# Edits to a minibinder against a Thermoprotei exonuclease

Target sequence, a Thermoprotei exonuclease or one domain of it: MSVMLYIIVHNVSSVQRLTDIARFILTYTKKQEVPLLVLSRVSGSAAQTGLAEVSKLAYKLGRPILITEGLDDALQIIQPEKSFIVLSQGEQVNNILKELNENNKVALILPGSEAAFSKYEAALATPIKVDELSEENGIVPLIAITIHKIITYIRESRKI

Starting binder sequence: SKKVLRIIKQIIRTMKNMIFSSPDPYEEFAQNTMLSYVEKNAKDLDKEEKEEAIQGLKDLKEFIKGNKDADKENKEFLLEVVDSLIKELEKN

Backbone model:
């Protein structure tokens, strides 16, 4: 069995952002790569109307979404062997790709907003970054490119 | 504890989203992850919280049974998972 990637998107407050992120992840990735999408600490208009929209999409696609109040709740449920968190400083994403195959259950924690993580939350996992990107490029592009790099590696490592 | 009940309710909601999945080893990873949480933490629910969680699972069970569009094999599989969760909660 190859590595299973649990994607956690933390602290989304915009309906459009939540919908864009969830649609991308649920349609781009396969359940054989990402068995569970976790949305932690969804707030504001995203919580009011966005979660219902995303839940309908997940239902239609037959993909599970777990909604948690906190990042620590998500990690408690997942119990990953290794966790990575995308921050402005950290290990280059390209340098951690081999470590993915050393584990069966890996959590990938992504910001759902600018300054998404408290100091406590940022310390819950190993920090990684993408060289060319920052939150100034937009949260959705940052999420999409990071996931694309990791998923592409997983797909290539499974081919031979 | 209120935290454990809240998380179990989130798990129940997540299971609703799986009704159109097909049973396979990859689906089992997500399901076993959530079942393991309930198994480890059921002892932290008081009587009222446990009854509320069990009722949520019974409501999920009726939701699954009432769906006429989902694959029969997948419905049967999810019902087995729900029954397993109810049994775990009743154990304590």
């Amino acid at each position: 069995m190859s590595v299973m990637l649990y994607i956690i998107v933390h602290n989304v407050s915009s309906v459009q952002r939540l919908t864009d992120i969830a649609r991308f992840i649920l349609t781009y990735t396969k359940k054989q790569e990402v068995p569970l999408l976790v949305l932690s600490r969804v707030s504001g208009s995203a919580a009011q109307t966005g979660l219902a929209e995303v839940s309908k999409l997940a239902y239609k696609l037959g993909r599970p979404i777990l909604i948690t109040e906190g990042l620590d709740d998500a990690l408690q449920i997942i119990q990953p062997e290794k966790s990575f968190i995308v921050l402005s400083q950290g290990e280059q994403v390209n340098n951690i790709l081999k470590e993915l195959n050393e584990n069966n259950k890996v959590a990938l924690i992504l910001p759902g907003s600018e300054a998404a993580f408290s100091k406590y939350e940022a310390a819950l996992a190993t920090p990684i970054k993408v060289d060319e990107l920052s939150e100034e490029n937009g949260i959705v592009p940052l999420i999409a490119i990071t996931i694309h790099k990791i998923i592409t590696y997983i797909r290539e490592s499974r081919k031979i | 504890s209120k935290k454990v009940l809240r998380i179990i309710k989130q798990i129940i909601r997540t299971m609703k989203n799986m009704i159109f999945s097909s049973p396979d080893p990859y689906e089992e990873f997500a399901q076993n992850t959530m079942l393991s949480y309930v198994e480890k933490n059921a002892k932290d629910l008081d009587k009222e919280e446990k009854e509320e969680a069990i009722q949520g699972l019974k409501d999920l069970k009726e939701f699954i049974k009432g769906n006429k569009d989902a694959d029969k094999e997948n419905k049967e599989f999810l019902l087995e998972v729900v029954d397993s969760l109810i049994k775990e909660l009743e154990k304590n």

All structures and binding outcomes described here are computed predictions, not measurements.

1. The first mutant changes the binder's T to M at position 33, in helix 2, where threonine hydrogen-bonds to target Y6 and K105 and touches I77 and I78. It is a poorer predicted binder than the starting design, which remains the current lead. Methionine lies against target Y6, I77 and I78, but this packing probably cannot replace the hydroxyl's bonds.

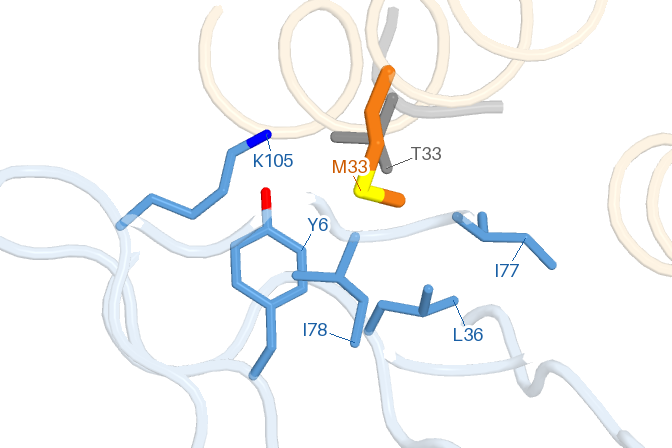
T to M at position 33, with the old side chain gray, the new one orange, and target Y6, I77, I78 and K105 blue. Only one of the repeated predictions is pictured each time, with dashes for its possible hydrogen bonds; the text goes by what most predictions agree on, which may be fewer bonds.

2. The edit is K to R at position 40, in helix 2, where lysine grazes target Q79. A predicted gain makes this mutant the current lead. Arginine rests on target Q79 and hydrogen-bonds to the Q76 backbone, likely helped by its longer reach.

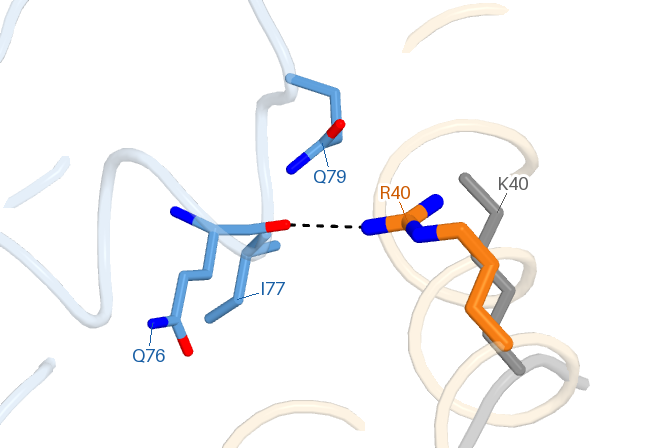
K to R at position 40, beside target Q76 and Q79.

3. D to L at position 24 replaces a loop residue that forms a salt bridge with target K31. The predicted loss is large. Leucine contacts target G62 instead, and binder F29 and K3 also lose contacts, suggesting that the charge pair helps position the binder.

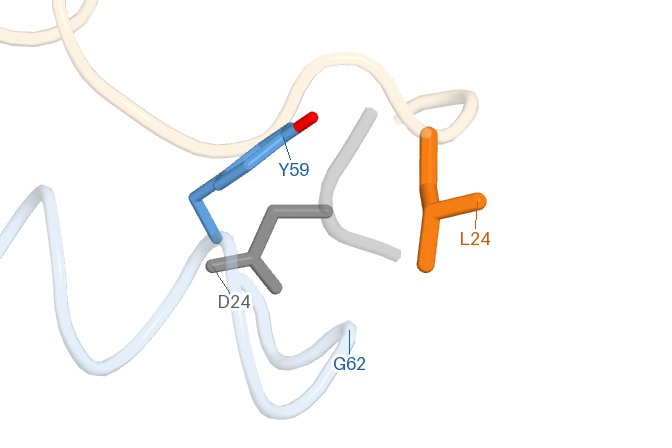
D to L at position 24, near target Y59 and G62, with the old binder superposed on the new pose.

4. This mutant combines S to G at position 21, F to M at position 29 and R to K at position 40. The loop serine has no stable partner, the helix 2 phenylalanine touches target M4, Y6 and K105, and the arginine bonds to target Q76. The calculation disfavors the set. Glycine skims target G62, methionine keeps only M4, and lysine loses the Q76 bond, so several causes are plausible.

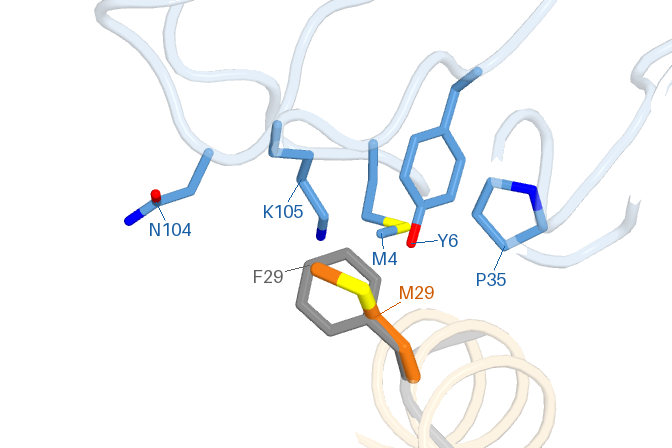
F to M at position 29, with target M4, Y6 and K105.

5. K to F at position 3, in helix 1, replaces a lysine paired with target D72 and D73. The edit is expected to hurt greatly. Phenylalanine lies against target D73, but presumably suits this acidic patch poorly without a positive charge.

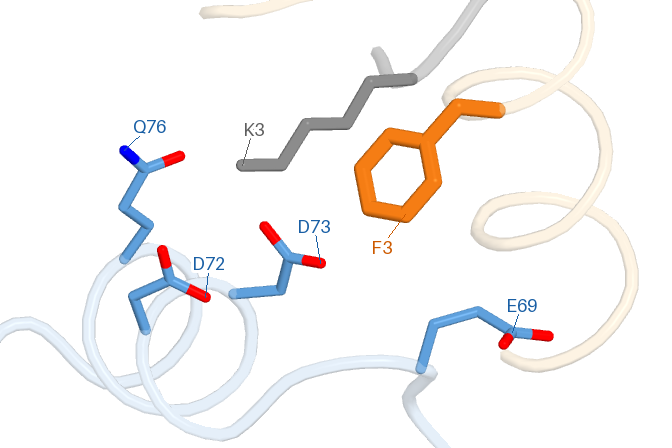
K to F at position 3, facing target D72 and D73.

6. S to T at position 21 alters a loop residue with no lasting target contact. The predicted effect is negative. Threonine gains a contact with target G62, which does not explain the loss.

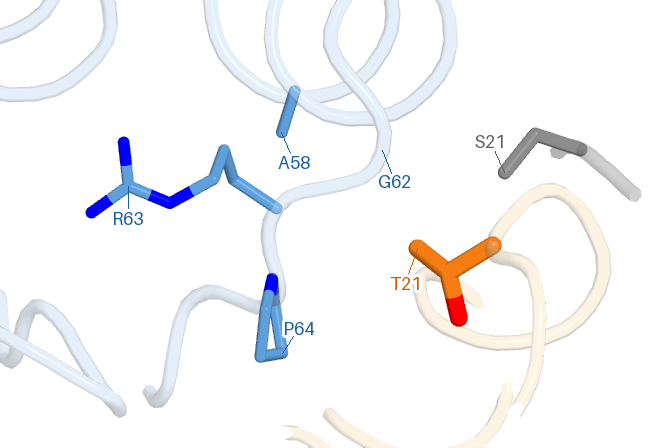
S to T at position 21, near target G62 and P64, with the old binder superposed on the new pose.

7. R to Y at position 40 replaces the arginine that meets target Q79 and the Q76 backbone. This mutant is a much poorer predicted binder. Tyrosine finds no stable partner, perhaps because its rigid ring cannot place a hydrogen-bond donor where arginine does.

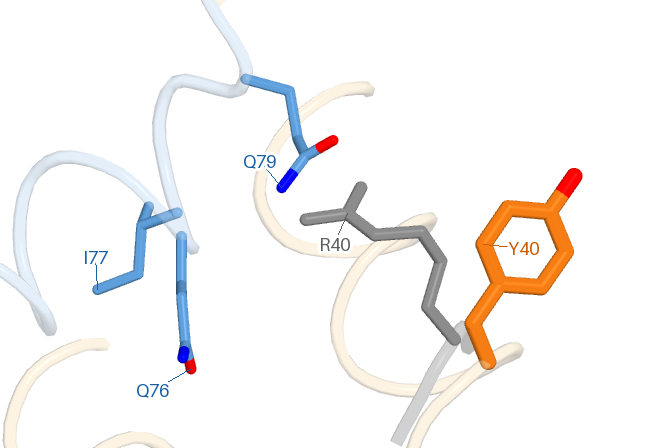
R to Y at position 40, beside target Q76 and Q79.

8. The edits are Q to M at position 10, F to L at position 20 and Y to E at position 37. The helix 1 glutamine brushes target L66 and I67, the loop phenylalanine touches Y59, and the helix 2 tyrosine covers Q76 and I77. The calculation strongly disfavors the combination. The binder cannot be placed reliably, so new contacts are unknown, though removing both aromatic rings may contribute.

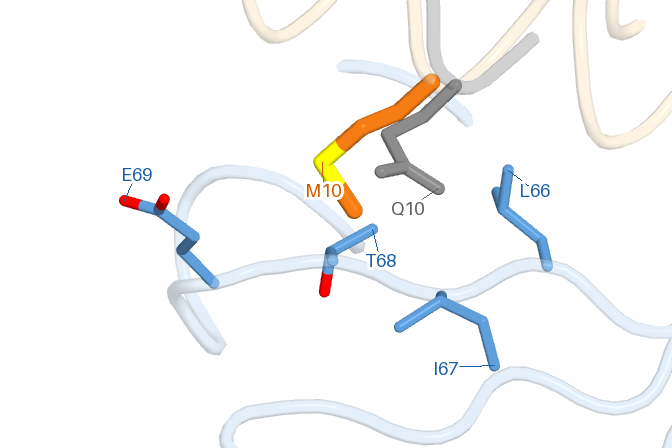
Q to M at position 10, near target L66 and I67, with the mutant superposed on the earlier pose.

9. This mutant carries I to V at position 7, in helix 1, with Y to T at position 26 and M to Q at position 34, in helix 2. On the target, isoleucine touches D73 and I77, tyrosine M4 and Q32, and methionine L36. A large predicted loss follows. Valine keeps its partners, threonine shifts to target K31 and P35, glutamine disengages, and binder T33 loses its bond to target Y6. Reduced nonpolar packing is a likely cause, though no edit is isolated.

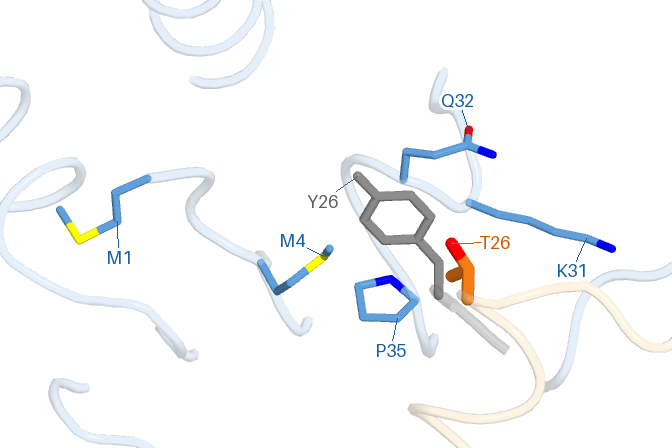
Y to T at position 26, among target M4, K31, Q32 and P35.

10. I to P at position 19 changes a loop residue that makes no consistent target contact. The mutant is a better predicted binder and becomes the current lead. Proline settles against target Y59 and G62, although binder F29 leaves target Y6 and K105. The ring may hold the loop in a shape that fits this surface.

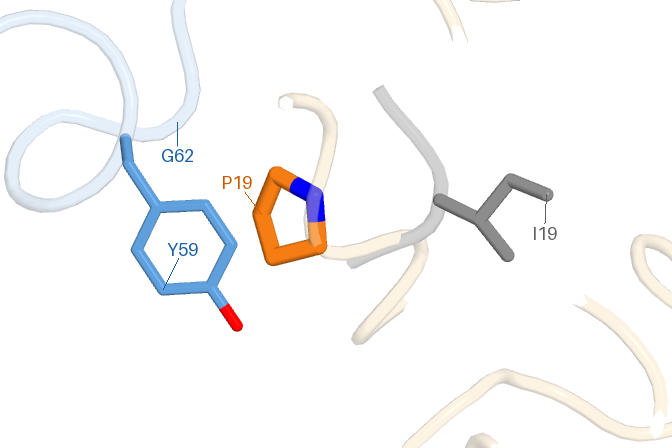
I to P at position 19, with target Y59 and G62.

11. M to F at position 34 replaces a methionine resting on target L36. The predicted effect is strongly negative. Phenylalanine reaches target L36, L66 and I77, but binder T14 and N17 lose their hydrogen bonds to the target backbone at I65 and S55. The bulky ring may displace helix 1.

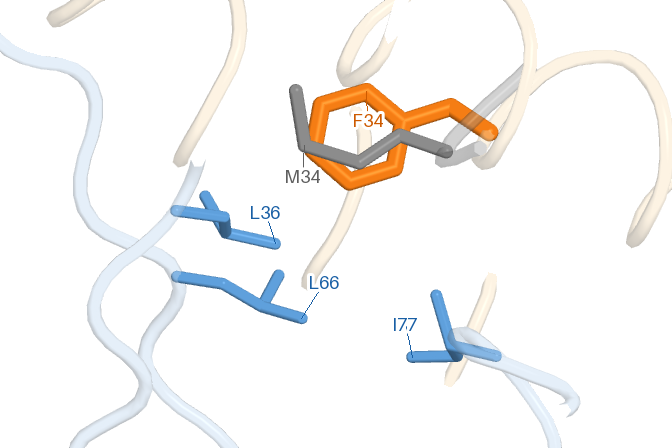
M to F at position 34, among target L36, L66 and I77.

12. The edit is Q to W at position 10, where glutamine now lies against target I67. It is expected to hurt considerably. Tryptophan touches the same residue, so the contacts offer no explanation, though crowding is possible.

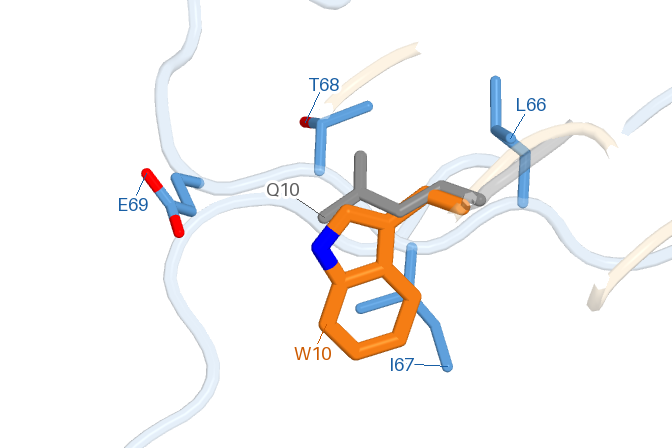
Q to W at position 10, along target L66 to E69.

13. This mutant joins Q to M at position 10, N to Q at position 17 and F to Y at position 29. The original glutamine touches target I67, the helix 1 asparagine bonds to the S55 backbone and touches Y59, and phenylalanine meets M4. The result is a predicted loss. Methionine keeps target I67 and tyrosine adds Y6 and K105, but binder Q17 only skims its partners. The missing backbone bond may outweigh the added packing, though the edits cannot be separated.

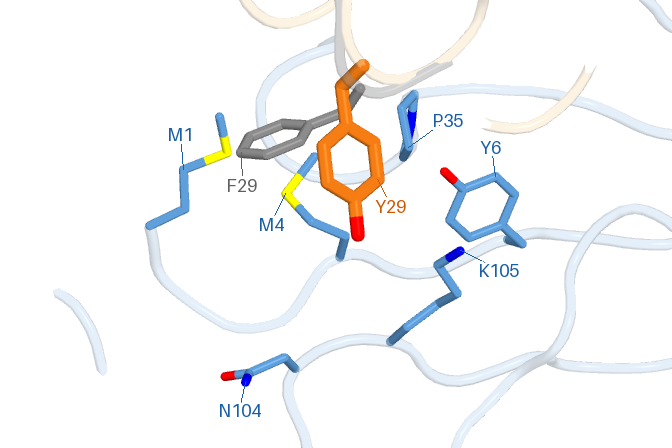
F to Y at position 29, with target M4, Y6 and K105.

14. The edits are Q to A at position 10, T to G at position 14 and S to E at position 84. In helix 1, glutamine touches target I67, while threonine contacts I65 and L66 and bonds to the I65 backbone; the helix 4 serine has no regular partner. The calculation favors this mutant, which becomes the current lead. Alanine and glycine only graze the target, and glutamate stays unengaged. Binder I11 and A30 gain target I77 and P64, respectively, and binder D69 hydrogen-bonds to target Y59, while losses include the salt bridge from binder K3 to target D73. Smaller side chains may let the binder reseat, but no single edit can be credited.

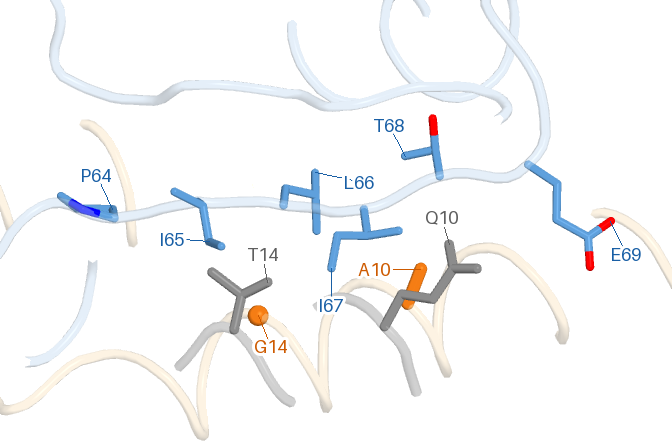
T to G at position 14 and Q to A at position 10, along target P64 to E69.

15. Helix 2 receives F to L at position 29, A to D at position 30 and R to E at position 40. On the target, phenylalanine touches M4, alanine P64, and arginine Q76 and Q79. The mutant is a far poorer predicted binder. No dependable bound arrangement emerges, possibly because the new carboxylates suit neither a nonpolar proline nor a backbone carbonyl.

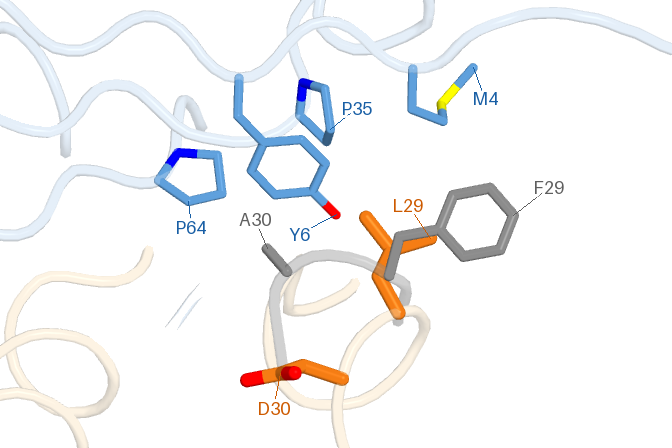
F to L at position 29 and A to D at position 30, near target M4 and P64, with the mutant superposed on the earlier pose.

16. Y to V at position 26 replaces a ring lying across target M4, K31 and Q32. The predicted effect is negative. Valine touches target K31, Q32 and P35 but misses M4, and binder M34 loses target L66. Like threonine earlier, valine is probably too short to span this site.

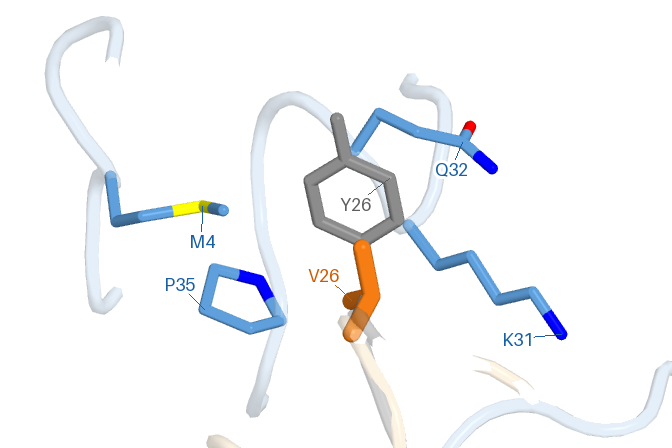
Y to V at position 26, among target M4, K31, Q32 and P35.

The best design overall is mutant 14, a far better predicted binder than the start. It carries R40, P19, A10, G14 and E84.

Final sequence: SKKVLRIIKAIIRGMKNMPFSSPDPYEEFAQNTMLSYVERNAKDLDKEEKEEAIQGLKDLKEFIKGNKDADKENKEFLLEVVDELIKELEKN

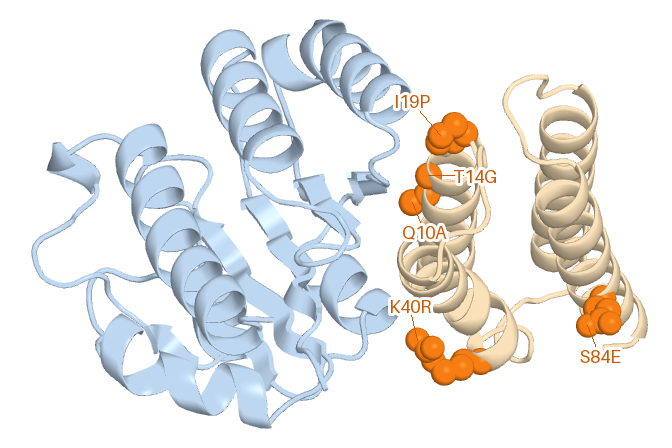
The final complex, with the target pale blue, the binder pale orange and side chains that differ from the start as orange spheres.

The predictions favor a binder that covers the target's nonpolar P64, L66 and I77, here through binder I7, I11, M18, A30, M34 and Y37, and surrounds that packing with polar contacts. Positive side chains at binder positions 3 and 6 meet target E69, D72 and D73, while an acid at position 24 pairs with target K31. Binder T33 offers a hydroxyl to target Y6, and binder N17 and R40 reach the target backbone at S55 and Q76. The calculation also prefers proline at position 19, against target Y59 and G62, and tyrosine at position 26, extending to target M4. Small residues at positions 10 and 14 are favored, though tested only together with E84.

The predictions disfavor replacing the polar residues at positions 3, 24 and 33 with hydrophobic ones, placing aromatic rings at 10, 34 or 40, shortening residue 26, or using threonine at 21. Extra packing is not expected to help when it costs existing hydrogen bonds or salt bridges.